The target is the FAD assembly factor SdhE from Rhodobacterales.

Target sequence: MSGIPYDQLKETPGAHAGETPEHRVKRLAMRSMRRGIKEMDIILTRYADDHLEDMSADELDLYEALLGENDQDLYQWVSGQQDAPEALSELISRIANHMQSR

Starting minibinder: GEEIYEAFRNADDLFPVVLLGDEIFKREGIDAYRSYLLEYVRFKRERGESAVEDLEHFIKYVKLFVKDERDKERIKRAIRESIRLA

This is the structural model for those sequences.
């Protein structure tokens, strides 16, 4: 076993060090499919199924940040009940449009 | 061996557990995968926890790792069998 403390490993940018782009997409897809609100589970599963593999690294960074948000907040933003934070506004709009199946 | 134990240790993150299961299936086949799932069930039970909810999620994740339809069904069946034993 490594003698390196676990908290030290998790603090480094390498908490996902050596993660291939393929593994990153799978990890984020799994996070999309396991939400605390059933509506968000459905919405994000459908969006990830259709878009996640086509995202650039910068788009994945933003999507990962979105996945870190509270599910109740995410639902309010996607449904239009509350304004999304500026940084997430365009992505939230794309998810909301996708939900409507245009 | 110790990869299995390390994957199980962090209950909050299913990705290492699912990834290792996929590697075991691809390297050693369905019987080894079934044994792996039972080890996960035992691990959770010994901690006073149920594996059922996690295993239900594993079914949803199969499409992310496995492309062959026959293999998907074999893996999903193995997971459902493990749920019944959990």
């Amino acid at each position: 076993m490594s003698g390196i403390p676990y908290d030290q490993l998790k603090e480094t940018p390498g908490a996902h060090a050596g993660e291939t782009p393929e593994h990153r997409v799978k990890r984020l897809a799994m996070r999309s499919m396991r939400r605390g609100i059933k509506e968000m589970d459905i919405i994000l599963t459908r969006y990830a199924d259709d878009h996640l593999e086509d995202m650039s690294a910068d788009e994945l960074d933003l999507y990962e940040a979105l996945l870190g948000e509270n599910d109740q907040d995410l639902y309010q933003w996607v449904s239009g009940q509350q304004d999304a934070p500026e940084a997430l506004s365009e992505l939230i709009s794309r998810i909301a449009n996708h939900m409507q199946s245009r | 061996g110790e990869e299995i134990y390390e994957a199980f240790r962090n209950a909050d993150d299913l990705f290492p557990v699912v990834l290792l299961g996929d590697e075991i299936f691809k390297r050693e086949g369905i019987d080894a995968y079934r044994s792996y799932l039972l080890e996960y069930v035992r691990f959770k039970r010994e901690r006073g926890e149920s594996a059922v909810e996690d295993l239900e999620h594993f079914i949803k994740y199969v499409k992310l790792f496995v492309k062959d339809e026959r293999d998907k069904e074999r893996i999903k069946r193995a997971i459902r069998e493990s749920i019944r034993l959990a």

Every structure and outcome here comes from prediction, with no affinities measured.

## Trial 1: Y61R

The binding outlook for Y61R is likely very poor compared with the starting design, our first baseline. Y61, on the binder's fourth helix, rests against the target's M30 and M33, and with arginine there the model cannot place the binder reliably. Methionines offer a greasy surface that probably suits a ring much better than a flexible, charged side chain.

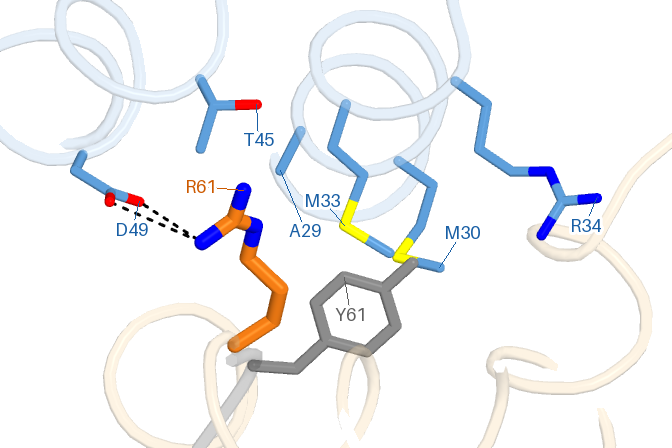
Y61R near target A29, M30, M33, R34, T45 and D49, with the old side chain gray, the new one orange and target residues blue. These views use one predicted model apiece and draw its polar contacts as dashes; the text counts only contacts that most of the models share.

## Trial 2: L20I and I75V

In the predictions, L20I with I75V appears neutral. These positions, on the binder's second and fifth helices, make no lasting contact with the target before or after, and both stay hydrophobic. The baseline stands.

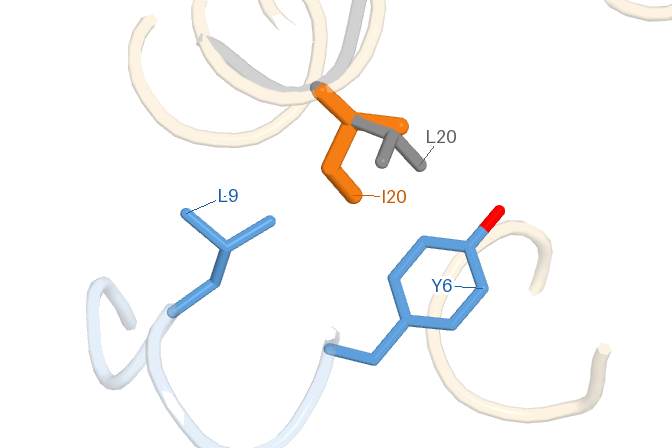
L20I near target Y6 and L9, with the old binder laid onto the new pose.

## Trial 3: L19A

The predicted effect of L19A on binding is strongly detrimental, so leucine stays. From the binder's second helix, L19 leans on the target's H23, and the alanine variant has no dependable docking position. A methyl group is presumably too short to cover the histidine ring.

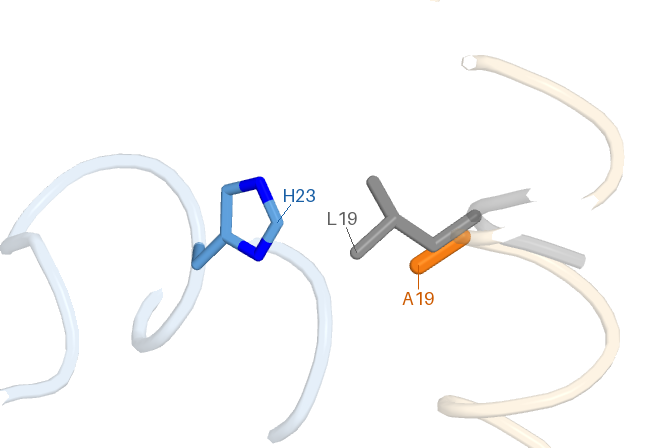
L19A beside target H23.

## Trial 4: L14F and Y61H

For L14F with Y61H, the outlook is likely far worse binding, and neither is kept. In the baseline, the binder's L14 lies against the target's R34, and its Y61 against M30 and M33. The variant's placement is too uncertain to read contacts from. Extra bulk at 14 or a smaller, more polar ring at 61 could be responsible, and this trial cannot separate them.

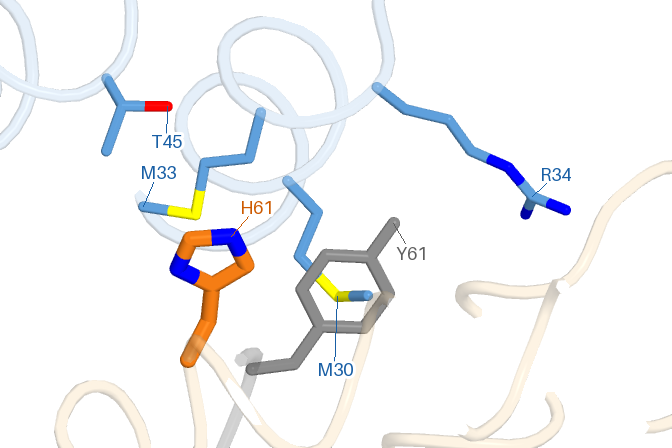
Y61H near target M30, M33, R34 and T45.

## Trial 5: L14F

On its own, L14F appears to compromise predicted binding severely and is dropped. The leucine's contact with target R34 again gives way to an unresolved binding mode, perhaps because a rigid ring cannot fit the same space. Since this change is enough to cause a large loss, the previous trial says little about histidine at 61.

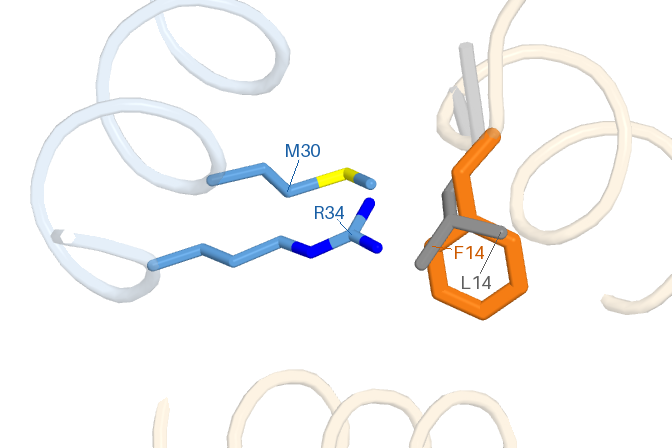
L14F near target M30 and R34, with the variant laid onto the earlier design's pose.

## Trial 6: R9E

The computed effect of R9E is neutral, leaving the baseline as it is. Neither side chain at this position on the binder's first helix engages the target consistently, which probably explains why a full charge reversal matters so little.

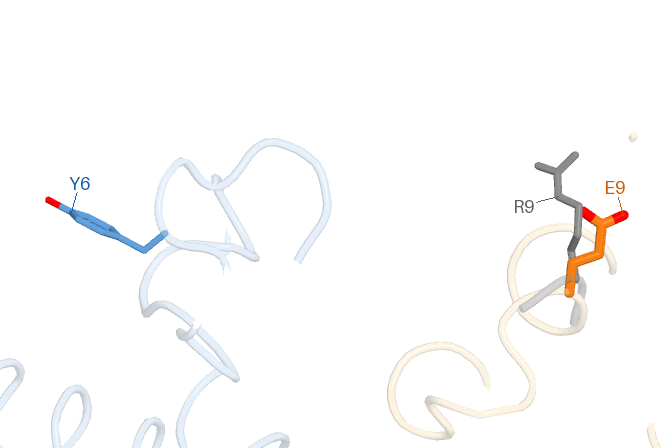
R9E near target Y6.

## Trial 7: Y61F

The binding outlook for Y61F is likely positive, and it becomes the baseline. Phenylalanine meets the same target residues as tyrosine, M30 and M33, so the contacts alone don't explain the gain. My reading is that the ring does the useful work, while the hydroxyl is costly to bury beside methionines. That would also fit the poor prediction for arginine.

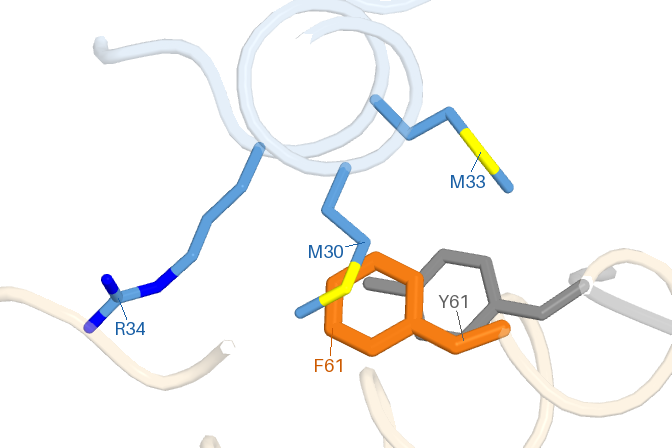
Y61F near target M30, M33 and R34.

## Trial 8: L14A

According to the model, L14A appears to weaken binding greatly, so it is not kept. Where leucine sat firmly against target R34, alanine only grazes M30 and R34, and the binder moves. With both a larger and a smaller residue faring badly, position 14 seems to need a close match in size and shape.

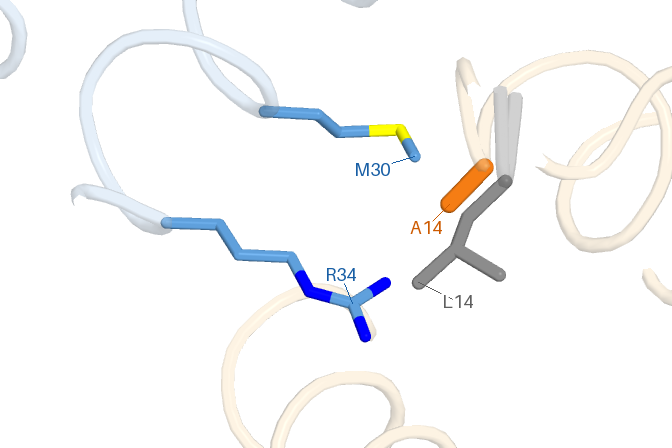
L14A near target M30 and R34.

## Trial 9: E3R and S82I

The effect of E3R with S82I is predicted to be neutral, and neither is carried forward. They sit on the binder's first and last helices, and neither position holds a target contact in either design. A backbone hydrogen bond appears between binder D12 and target R34, without any evident benefit.

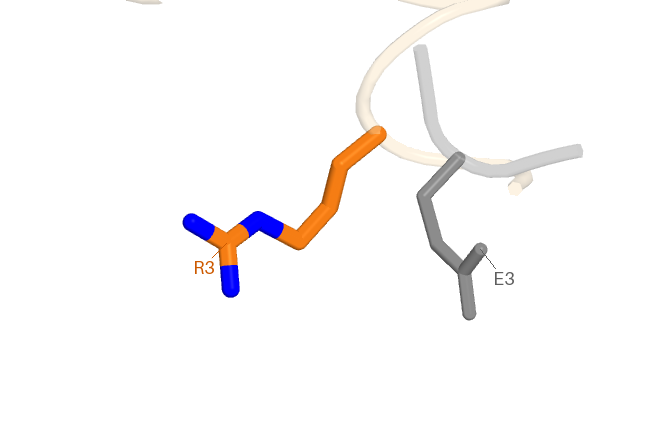
E3R with the old binder laid onto the new pose, and no target residue close enough to draw.

## Trial 10: L20V

The outlook for L20V is likely neutral, so the baseline holds. Like leucine, valine has no persistent partner on the target. The binder's F61 picks up a contact with target R34, but that makes no clear difference.

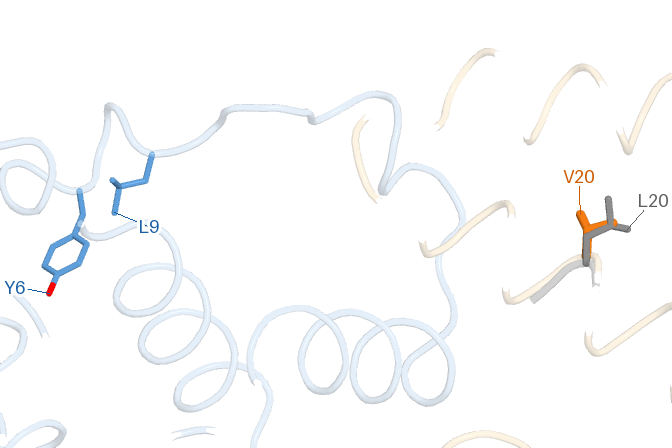
L20V near target Y6 and L9.

## Trial 11: E2N

As modelled, E2N appears to leave binding about the same and is not adopted. It removes a charge at the start of the binder's first helix, where both side chains stay clear of the target.

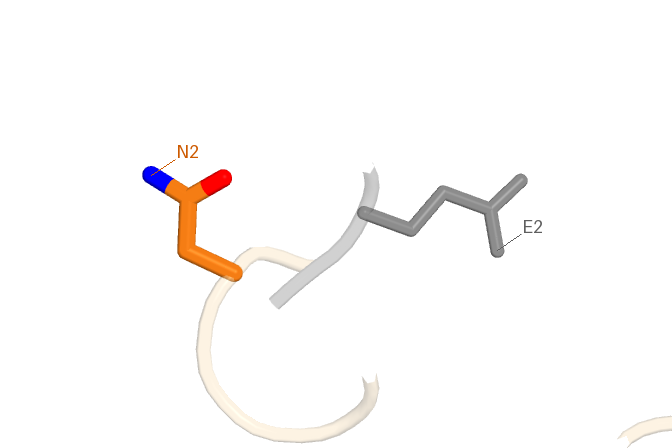
E2N with the old binder laid onto the new pose, and no target residue near enough to show.

## Trial 12: E6R and L64A

The expected effect of E6R with L64A is highly unfavorable, and both are discarded. The binder's E6 has no regular target contact, whereas its L64, on the fourth helix, nestles against the target's A29, M30 and M33. The variant finds no convincing pose. Losing that hydrophobic bulk is the likelier cause, though L64A is not tested alone.

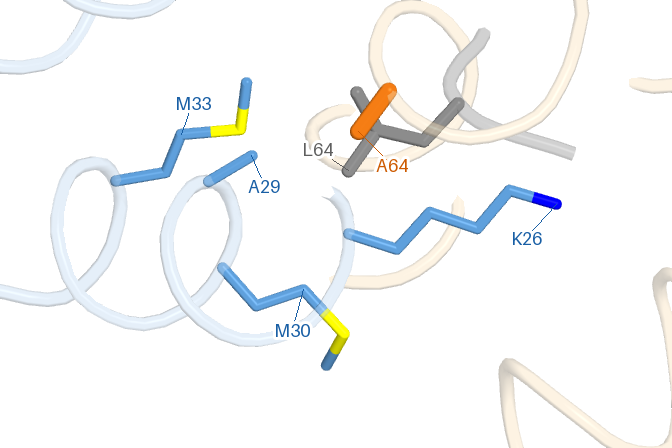
L64A near target K26, A29, M30 and M33.

## Trial 13: F15Y and L64K

For F15Y with L64K, the binding outlook is likely strongly negative, and the baseline stays. F15, on the binder's second helix, spans the target's H23, K26, R27 and M30, while L64 covers A29, M30 and M33. With both replaced, the complex cannot be modelled with confidence. Each change brings polarity to a snug nonpolar contact, so either could be responsible.

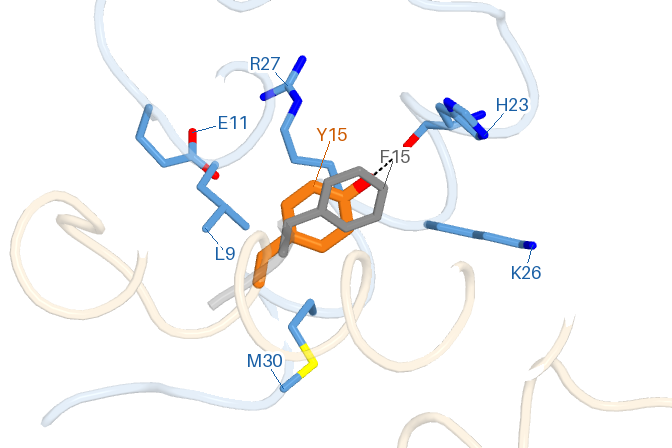
F15Y near target L9, E11, H23, K26, R27 and M30.

## Trial 14: E3S and K60E

In the computation, E3S with K60E appears to damage binding badly, and neither is kept. Binder position 3 stays out of the interface. K60, on the fourth helix, lies along target M33, hydrogen-bonds to its backbone and forms a salt bridge with target D41. Glutamate retains only a glancing touch on M33 and would be expected to repel D41. That makes K60E the main suspect, although the pairing prevents proof.

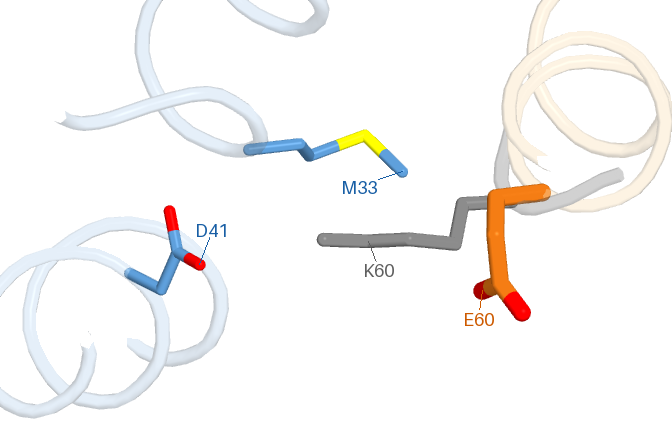
K60E near target M33 and D41.

## Trial 15: F15L

The predicted effect of F15L is a large loss of binding, so phenylalanine remains. Leucine still reaches target R27 and M30 but lets go of H23 and K26, and the binder settles differently. Hydrophobicity alone seems insufficient here, as bridging these residues probably takes a broad, flat ring.

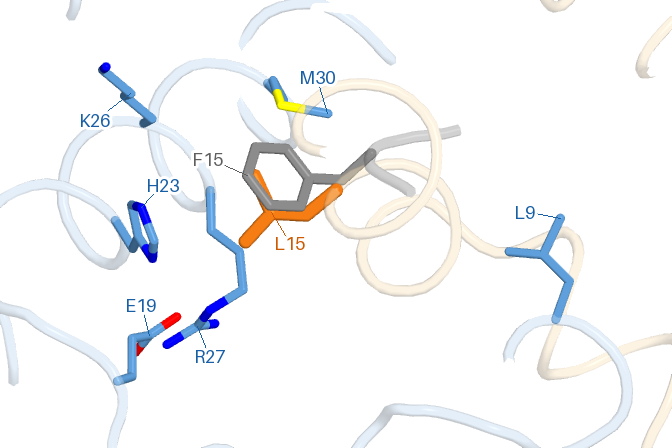
F15L near target L9, E19, H23, K26, R27 and M30.

## Trial 16: A11P and R47H

The outlook for A11P with R47H is likely better binding, and both join Y61F in the baseline. Neither original residue had a stable hold on the target. Now the binder repositions, and P11, in the loop after its first helix, rests on target Y6. H47, on its third helix, lies against target I4 and Y6 and hydrogen-bonds to the I4 backbone.

The pair thus engages the target's N-terminal loop. Proline and histidine both have rings that sit well against tyrosine, and proline may also stiffen the binder's loop, but the credit cannot be divided between them.

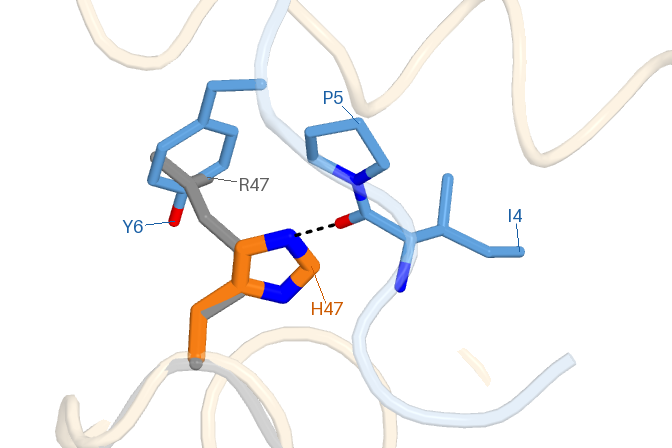
R47H near target I4, P5 and Y6, with the old binder laid onto the new pose.

## Trial 17: F15Y

Taken alone, F15Y appears to reduce predicted binding sharply and is set aside. Tyrosine keeps the contacts with target K26, R27 and M30, and trades packing against H23 for a hydrogen bond to its backbone. That bond may not repay the cost of fitting and burying a hydroxyl. The result also leaves open how much L64K contributed in trial 13.

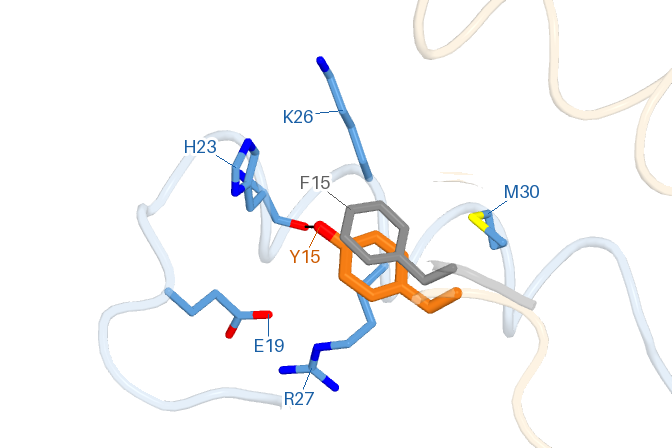
F15Y near target E19, H23, K26, R27 and M30.

## Trial 18: F15S

The modelled effect of F15S is very detrimental, and the baseline is unchanged. Serine touches only target R27, giving up H23, K26 and M30. The binder slips, its L64 loses target M30, and a new backbone hydrogen bond between its P11 and target R34 does not compensate. The phenyl ring seems to help hold the surrounding interface in place.

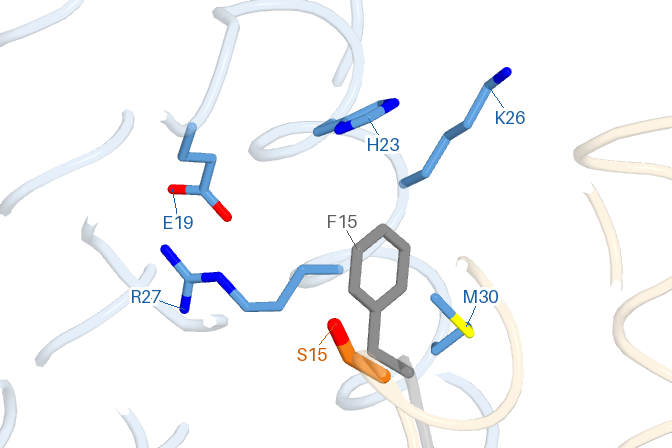
F15S near target E19, H23, K26, R27 and M30.

## Trial 19: P11D and F61M

For P11D with F61M, the binding outlook is likely far worse, and neither is kept. The changes replace the proline on target Y6 with a charged residue, and the ring on target M30 and M33 with a flexible chain. No trustworthy pose emerges, and the loss could come from either or both.

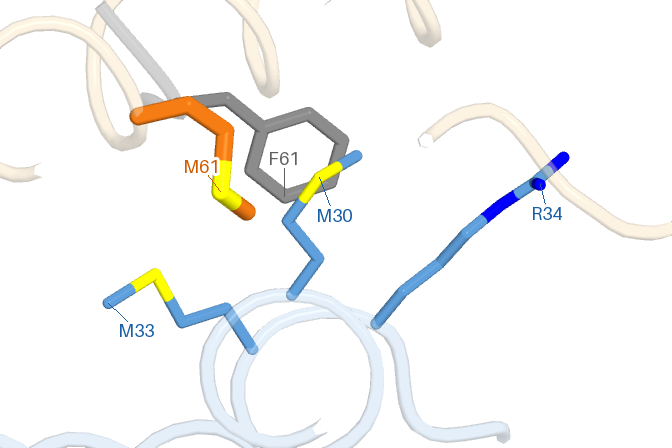
F61M near target M30, M33 and R34.

## What the target wants

The best design is the one from trial 16, carrying A11P, R47H and Y61F. It is predicted to bind far better than the start, with a confidently modelled interface.

Final sequence: GEEIYEAFRNPDDLFPVVLLGDEIFKREGIDAYRSYLLEYVRFKREHGESAVEDLEHFIKFVKLFVKDERDKERIKRAIRESIRLA

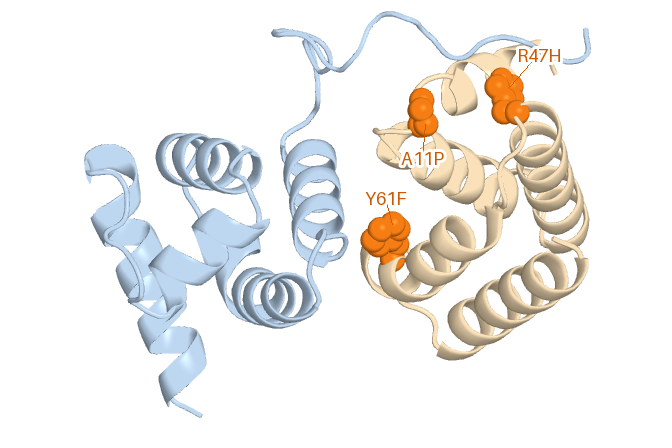
The final complex, with the target pale blue, the binder pale orange and side chains that differ from the start as orange spheres.

The predictions favor a close-fitting hydrophobic surface over the target's H23 to R34, centered on M30 and M33. On the binder's second helix, that means leucine at 14 against R34, phenylalanine at 15 across H23, K26, R27 and M30, and leucine at 19 on H23. On its fourth helix, phenylalanine is preferred at 61, over the methionines. L64 probably matters too, though it is changed only in pairs. The binder's V18 and F65 also meet target M30, but are untested.

Around this core, the model pairs opposite charges: binder K60 with target D41, K63 with D49, D54 with R34 and D12 with K10. Only K60 is probed, and then alongside another change. The predictions also favor P11 and H47 together against the target's N-terminal loop, where the binder's Y5 and F43 add contacts.

The changes to avoid, as predicted, are shrinking binder positions 14, 15 or 19, enlarging 14, putting a hydroxyl on the ring at 15 or 61, placing arginine at 61 and, probably, facing target D41 with an acid. Changes at positions that make no target contact before or after show little effect on their own.